# Designing a minibinder for a bacterial divalent cation tolerance protein

The target is a bacterial periplasmic divalent cation tolerance protein. Its binding site spans helices, neighbouring loops and a few strand residues.

Target sequence: MQYLMAVTTVSSRQEAQAIAKQIMDLRLAACIHISEVESFYYWEGQLQQEPEFRLLLKTTAAQYAALETAIKANHPYELPAIYAIALDQVETAYGHWIDANVTSEHA

Starting 83-residue minibinder: QLLDEYDLLTEEERETLIRDLQENRVEEFQAIAEALQNGEFDESKFDSAYVRIARAMIRKLRRRRAARLRGRHARHGPHARAQ

Predicted complex (target, then binder):
């Protein structure tokens, strides 16, 4: 039982929605949450402060490599932040639901 | 077909794509890379999801070049756009 929550961010809600739809169509995530965040970072010596949209994508460890590749390929940034957090504990029925909804050939 | 879109890439873009596919842990991407390099790519022999991902990778490379030709430049950094 190896479940991950993948994370990436984009600059607009429309871009977040487009990625979410593409990933769902590929069956690479079972569920995707989109939320607004405020990002602070330095670029060219200047502190940037801007709204962004964070995607939280629930998937399996087995699908992560394909998911990461799909996110990168459809991402508007040249150097997107993409990472995953292991879900240390997952309620059993919810884990089964993820398994049932995250496969190109396992459904 | 994916091969047609691959053939429209510059040599540098093809090298980037092939490296990214070959270095991927997903074996089907590695097989797609081999077929593209050989010029004998048959889309029906691959899972359509992986073909669609490879197509998106190609289109991103092309968008990057098109933006450059119009005088737009991606800024460096984590939020720099590929378009």
């Amino acid at each position: 039982m190896q479940y991950l929550m993948a994370v990436t961010t984009v600059s607009s809600r429309q871009e977040a929605q487009a990625i979410a739809k593409q990933i769902m169509d590929l069956r690479l995530a079972a569920c995707i949450h989109i939320s607004e965040v405020e990002s602070f970072y330095y670029w060219e010596g200047q502190l940037q402060q801007e709204p962004e949209f964070r995607l939280l994508l629930k998937t399996t460890a087995a699908q992560y490599a394909a998911l990461e590749t799909a996110i990168k390929a459809n991402h508007p940034y040249e150097l997107p932040a993409i990472y995953a957090i292991a879900l240390d504990q997952v309620e059993t029925a919810y884990g089964h639901w993820i398994d049932a909804n995250v496969t190109s050939e396992h459904a | 077909q994916l091969l047609d879109e691959y053939d429209l890439l510059t040599e540098e873009e093809r090298e980037t794509l092939i490296r990214d596919l070959q270095e991927n842990r997903v074996e089907e991407f590695q097989a797609i890379a081999e077929a593209l390099q050989n010029g004998e790519f048959d889309e029906s022999k691959f899972d359509s999801a992986y073909v669609r991902i490879a197509r998106a990778m190609i289109r991103k490379l092309r968008r990057r070049r098109a933006a450059r030709l119009r005088g737009r430049h991606a800024r460096h950094g984590p939020h720099a756009r590929a378009q």

All structures here are computed, and every effect on binding is inferred from those models rather than measured. Mutations always refer to the binder, and each step modifies the current lead, initially the starting design.

## Step 1

Problem: What does Y50H/K60L, both in helix 4, do?

Solution: It is predicted to diminish binding sharply. Y50 originally rests on target A66, while K60 hydrogen-bonds to the backbone of target K72, H75 and Y77. Leucine's side chain cannot make such bonds, a plausible cause, although the variant has no reliable pose to inspect.

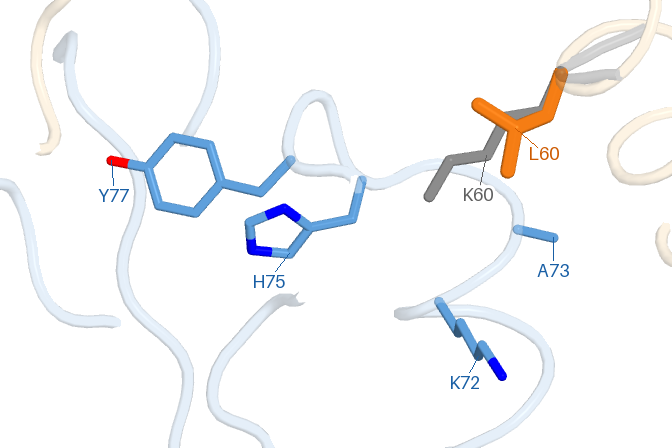
K60L near target K72, A73, H75 and Y77, overlaid on the earlier pose, with the old side chain gray, the new one orange and target residues blue. In every panel, a dashed line is a polar contact in that particular model; a bond that most other predictions lack is treated as absent in the text.

## Step 2

Problem: How does R52E/R64K, also in helix 4, fare?

Solution: The modelled interface holds steady. E52 only grazes target L26, where arginine packed, and K64 preserves the salt bridge to target E78. Either positive side chain seems adequate at 64.

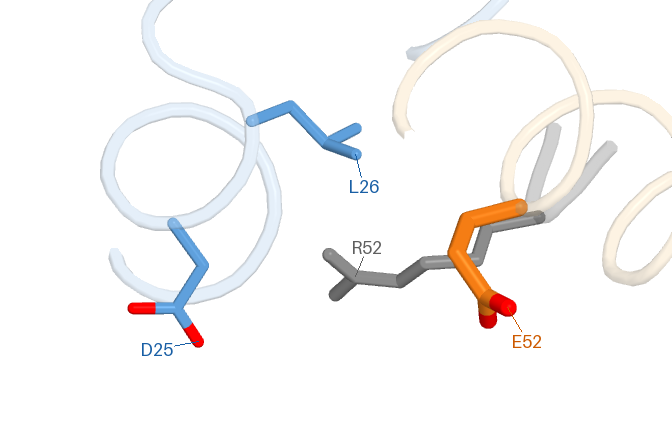
R52E beside target D25 and L26.

## Step 3

Problem: What follows from N24V in a loop and A49G in helix 4?

Solution: The modelled interface deteriorates. V24 replaces a hydrogen bond to target T69 with packing against A65 and T69. Like alanine, G49 only skims the target. The lost bond or glycine's weak helix preference could be responsible.

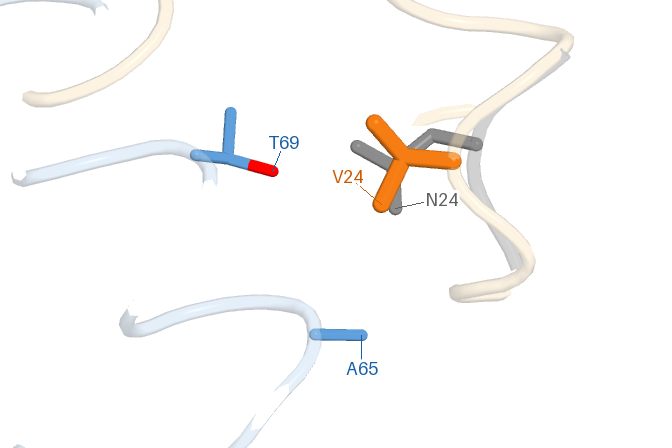
N24V beside target A65 and T69.

## Step 4

Problem: What about A49V in helix 4 with A74V in the tail loop?

Solution: The pair is predicted to boost binding and becomes the current lead. A49 scarcely reached target L26, whereas V49 packs against target H106. V74 keeps alanine's contact with target E78, which binder R64 now also packs against. Added nonpolar surface may help, but neither valine is tested alone.

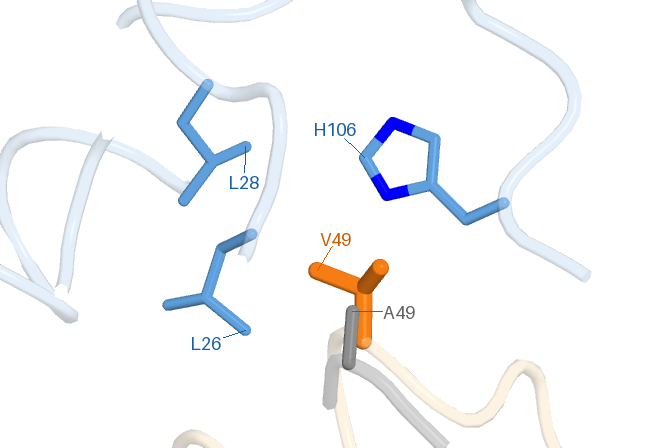
A49V among target L26, L28 and H106.

## Step 5

Problem: How does K60V/H79M, in helix 4 and the tail, compare?

Solution: Predicted binding diminishes greatly. Neither new side chain can reproduce the old hydrogen bonds, from K60 to the target backbone and from H79 to target E52. No dependable pose emerges, so the explanation is tentative.

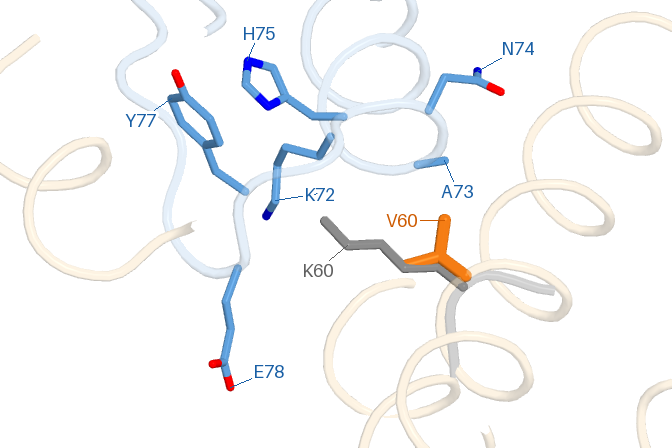
K60V near target K72, A73, H75 and Y77.

## Step 6

Problem: What happens with V74G/P78R in the tail?

Solution: Predicted binding is essentially unchanged. G74 loses valine's contact with target E78, while R78 hydrogen-bonds to target S11, replacing proline's glancing contacts. The pose shifts, and gains may offset losses.

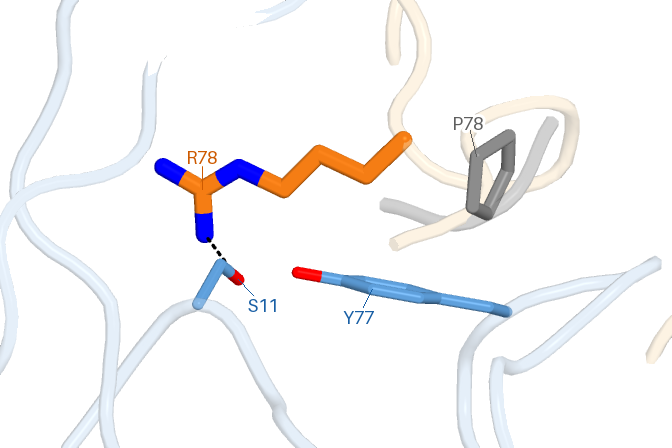
P78R near target S11 and Y77, with the old binder overlaid on the new pose.

## Step 7

Problem: What is the effect of K60W/R63M in helix 4?

Solution: It is predicted to diminish binding. W60 packs against target E78 and bonds to the H75 backbone, but loses the bonds to K72 and Y77. Position 63 gives up only a faint touch on target A73. An indole NH probably cannot replace lysine's multidirectional ammonium group.

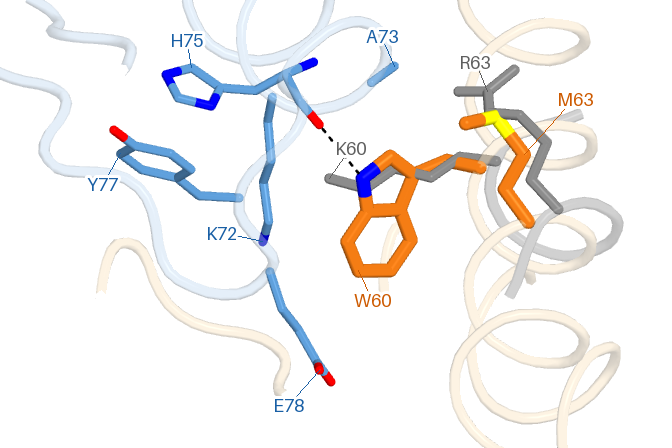
K60W/R63M near target K72, A73, H75, Y77 and E78.

## Step 8

Problem: How does R52D in helix 4 fare with R75H in the tail?

Solution: The modelled interface is comparable. D52 loses arginine's salt bridge to target D25 but still packs against L26. H75 merely brushes target W43, where arginine packed. Neither lost contact appears essential here.

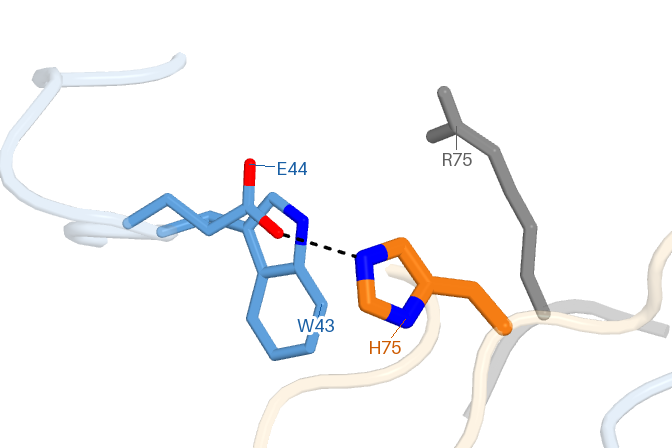
R75H beside target W43 and E44.

## Step 9

Problem: What results from R52P in helix 4 and A80S in the tail?

Solution: The modelled interface deteriorates. P52 keeps target L26 but loses the D25 salt bridge, and position 80 stays peripheral. Since acidic residues are tolerated at 52, proline's strain on the helix is a likelier cause than lost charge. Binder K60 also stops packing against target A73.

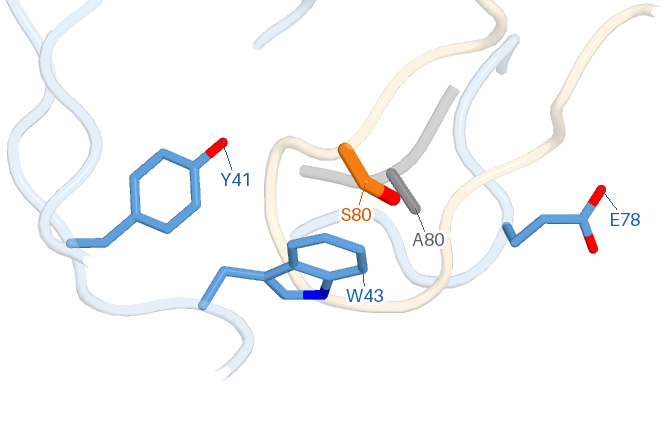
A80S near target Y41, W43 and E78.

## Step 10

Problem: What does F29M in helix 3 do alongside V49L in helix 4?

Solution: Together they are predicted to diminish binding severely. M29 largely gives up the aromatic ring's packing on target T69. L49 adds target L26 and L28 to its H106 contact, but binder K60 loses its packing on target A73. The missing ring or bulkier leucine may unsettle the helices.

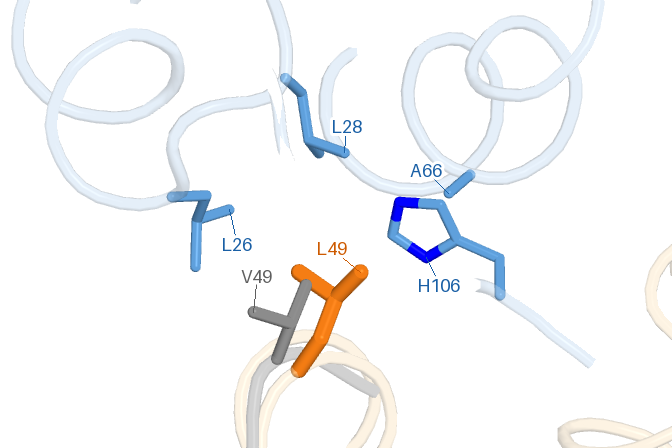
V49L among target L26, L28, A66 and H106.

## Step 11

Problem: How do the loop mutations N24D/V74P compare?

Solution: Predicted binding stays level. D24 preserves the hydrogen bond to target T69, and P74 still lies against target E78. Together with step 3, this suggests that 24 suits a small hydrogen-bonding side chain.

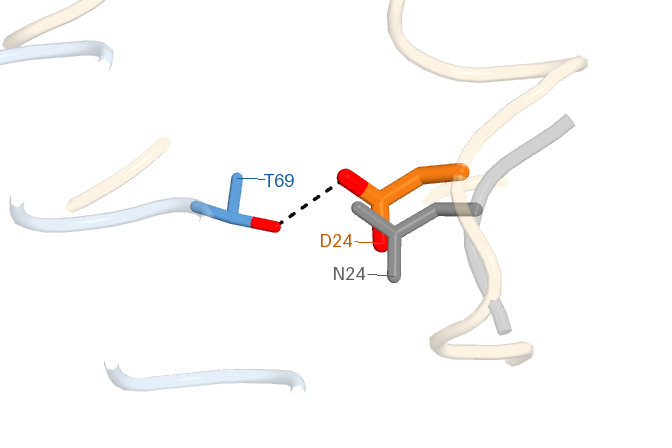
N24D beside target T69.

## Step 12

Problem: What follows from R70A in helix 4 and H76M in the tail?

Solution: The modelled interface improves, and this variant becomes the current lead. Neither residue at 70 holds a lasting target contact. M76 retains histidine's packing on target E78 and adds a backbone hydrogen bond with target L79. Binder R75 gains a salt bridge to target E15, and binder P78 meets target Y41. A better-seated tail may outweigh V49's lost contact with target H106, though either mutation could contribute.

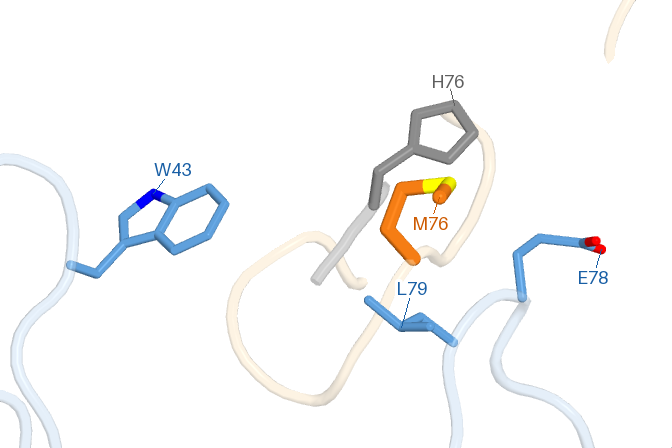
H76M near target W43, E78 and L79.

## Step 13

Problem: How does K60D/M76Y, in helix 4 and the tail, perform?

Solution: Predicted binding diminishes steeply. D60 still touches target A73 but loses the backbone hydrogen bonds, as expected of a carboxylate facing carbonyl oxygens. Y76 abandons methionine's contacts with target E78 and L79, so both mutations may hurt.

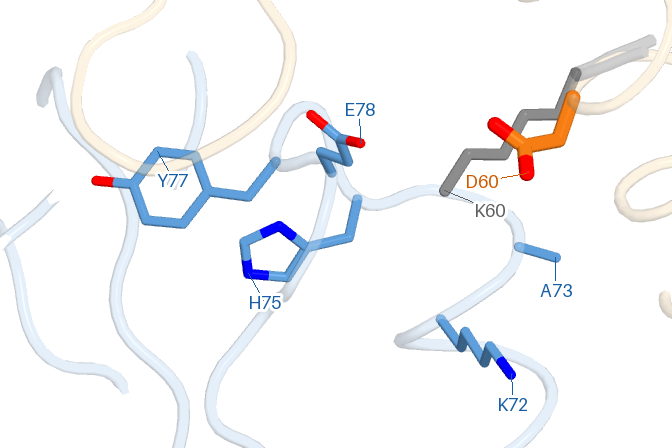
K60D near target K72, A73, H75, Y77 and E78.

## Step 14

Problem: What about the loop mutations R25I/M76R?

Solution: The modelled interface deteriorates greatly. I25 retains little of arginine's packing on target A65. R76 leaves target E78 and L79 for W43, and binder R75 loses its backbone bond with target E78. A displaced tail is a plausible cause.

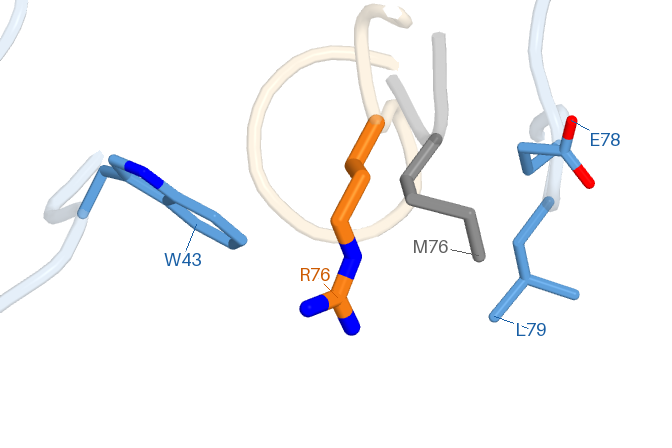
M76R near target W43, E78 and L79.

## Step 15

Problem: What is the effect of R25P/V74L, both in loops?

Solution: Predicted binding hardly moves. Packing fades to light contact both at 25, against target A65, and at 74, against target E78. Tolerating this loss at 25 points toward M76R as the larger problem in step 14.

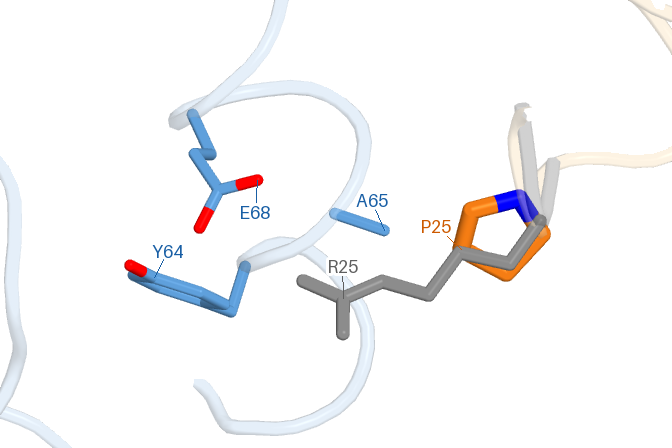
R25P near target Y64, A65 and E68.

## Step 16

Problem: How does A56F in helix 4 fare with P78W in the tail?

Solution: The pair is predicted to diminish binding. F56 packs against target Q22 and N74, where alanine made little contact. W78 trades proline's packing on target Y41 and Y77 for L79, P80 and A81. The bulky rings find new partners but may disturb the fit.

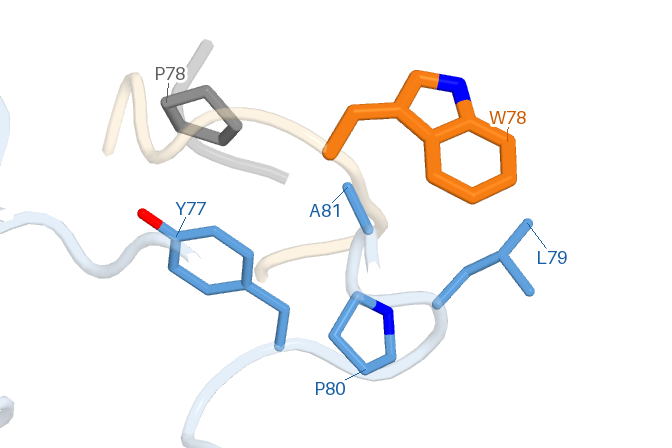
P78W near target Y77, L79, P80 and A81, with the old binder overlaid on the new pose.

## The final design

The best design comes from step 12 and carries A49V/R70A/A74V/H76M. Its modelled interface is confident and greatly improved over the start.

Final sequence: QLLDEYDLLTEEERETLIRDLQENRVEEFQAIAEALQNGEFDESKFDSVYVRIARAMIRKLRRRRAARLAGRHVRMGPHARAQ

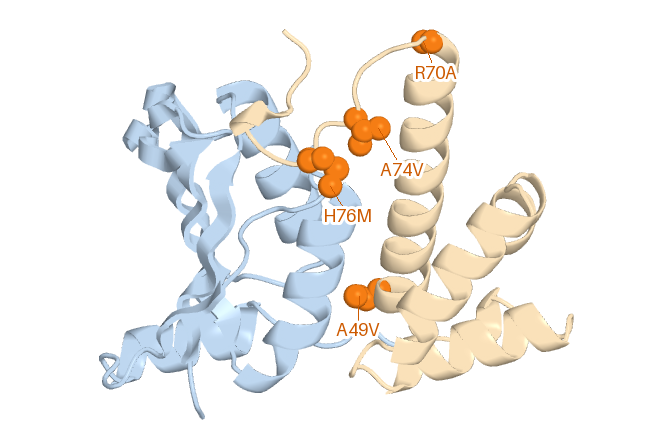
The final complex, with the target pale blue, the binder pale orange and side chains differing from the start as orange spheres.

## What this target wants

Because mutations come in pairs, these preferences are inferences. The predictions most consistently favor lysine at binder position 60, bonding to the backbone of target K72, H75 and Y77. Around it, they favor hydrophobic F29, I53 and M57 against target T69, A70 and A73, a hydrogen-bonding residue at 24 for T69, and a positive charge at 64 for E78.

In the tail, the models favor flexible, nonpolar methionine at 76 beside target E78 and L79, with binder R75 reaching target E15 and binder P78 and H79 against target Y41. Positions 25, 52 and 74 tolerate some variety, and valine fares best among the residues tried at 49.

The predictions argue against replacing K60, putting proline at 52, using tyrosine or arginine at 76, and adding bulk merely to gain contacts.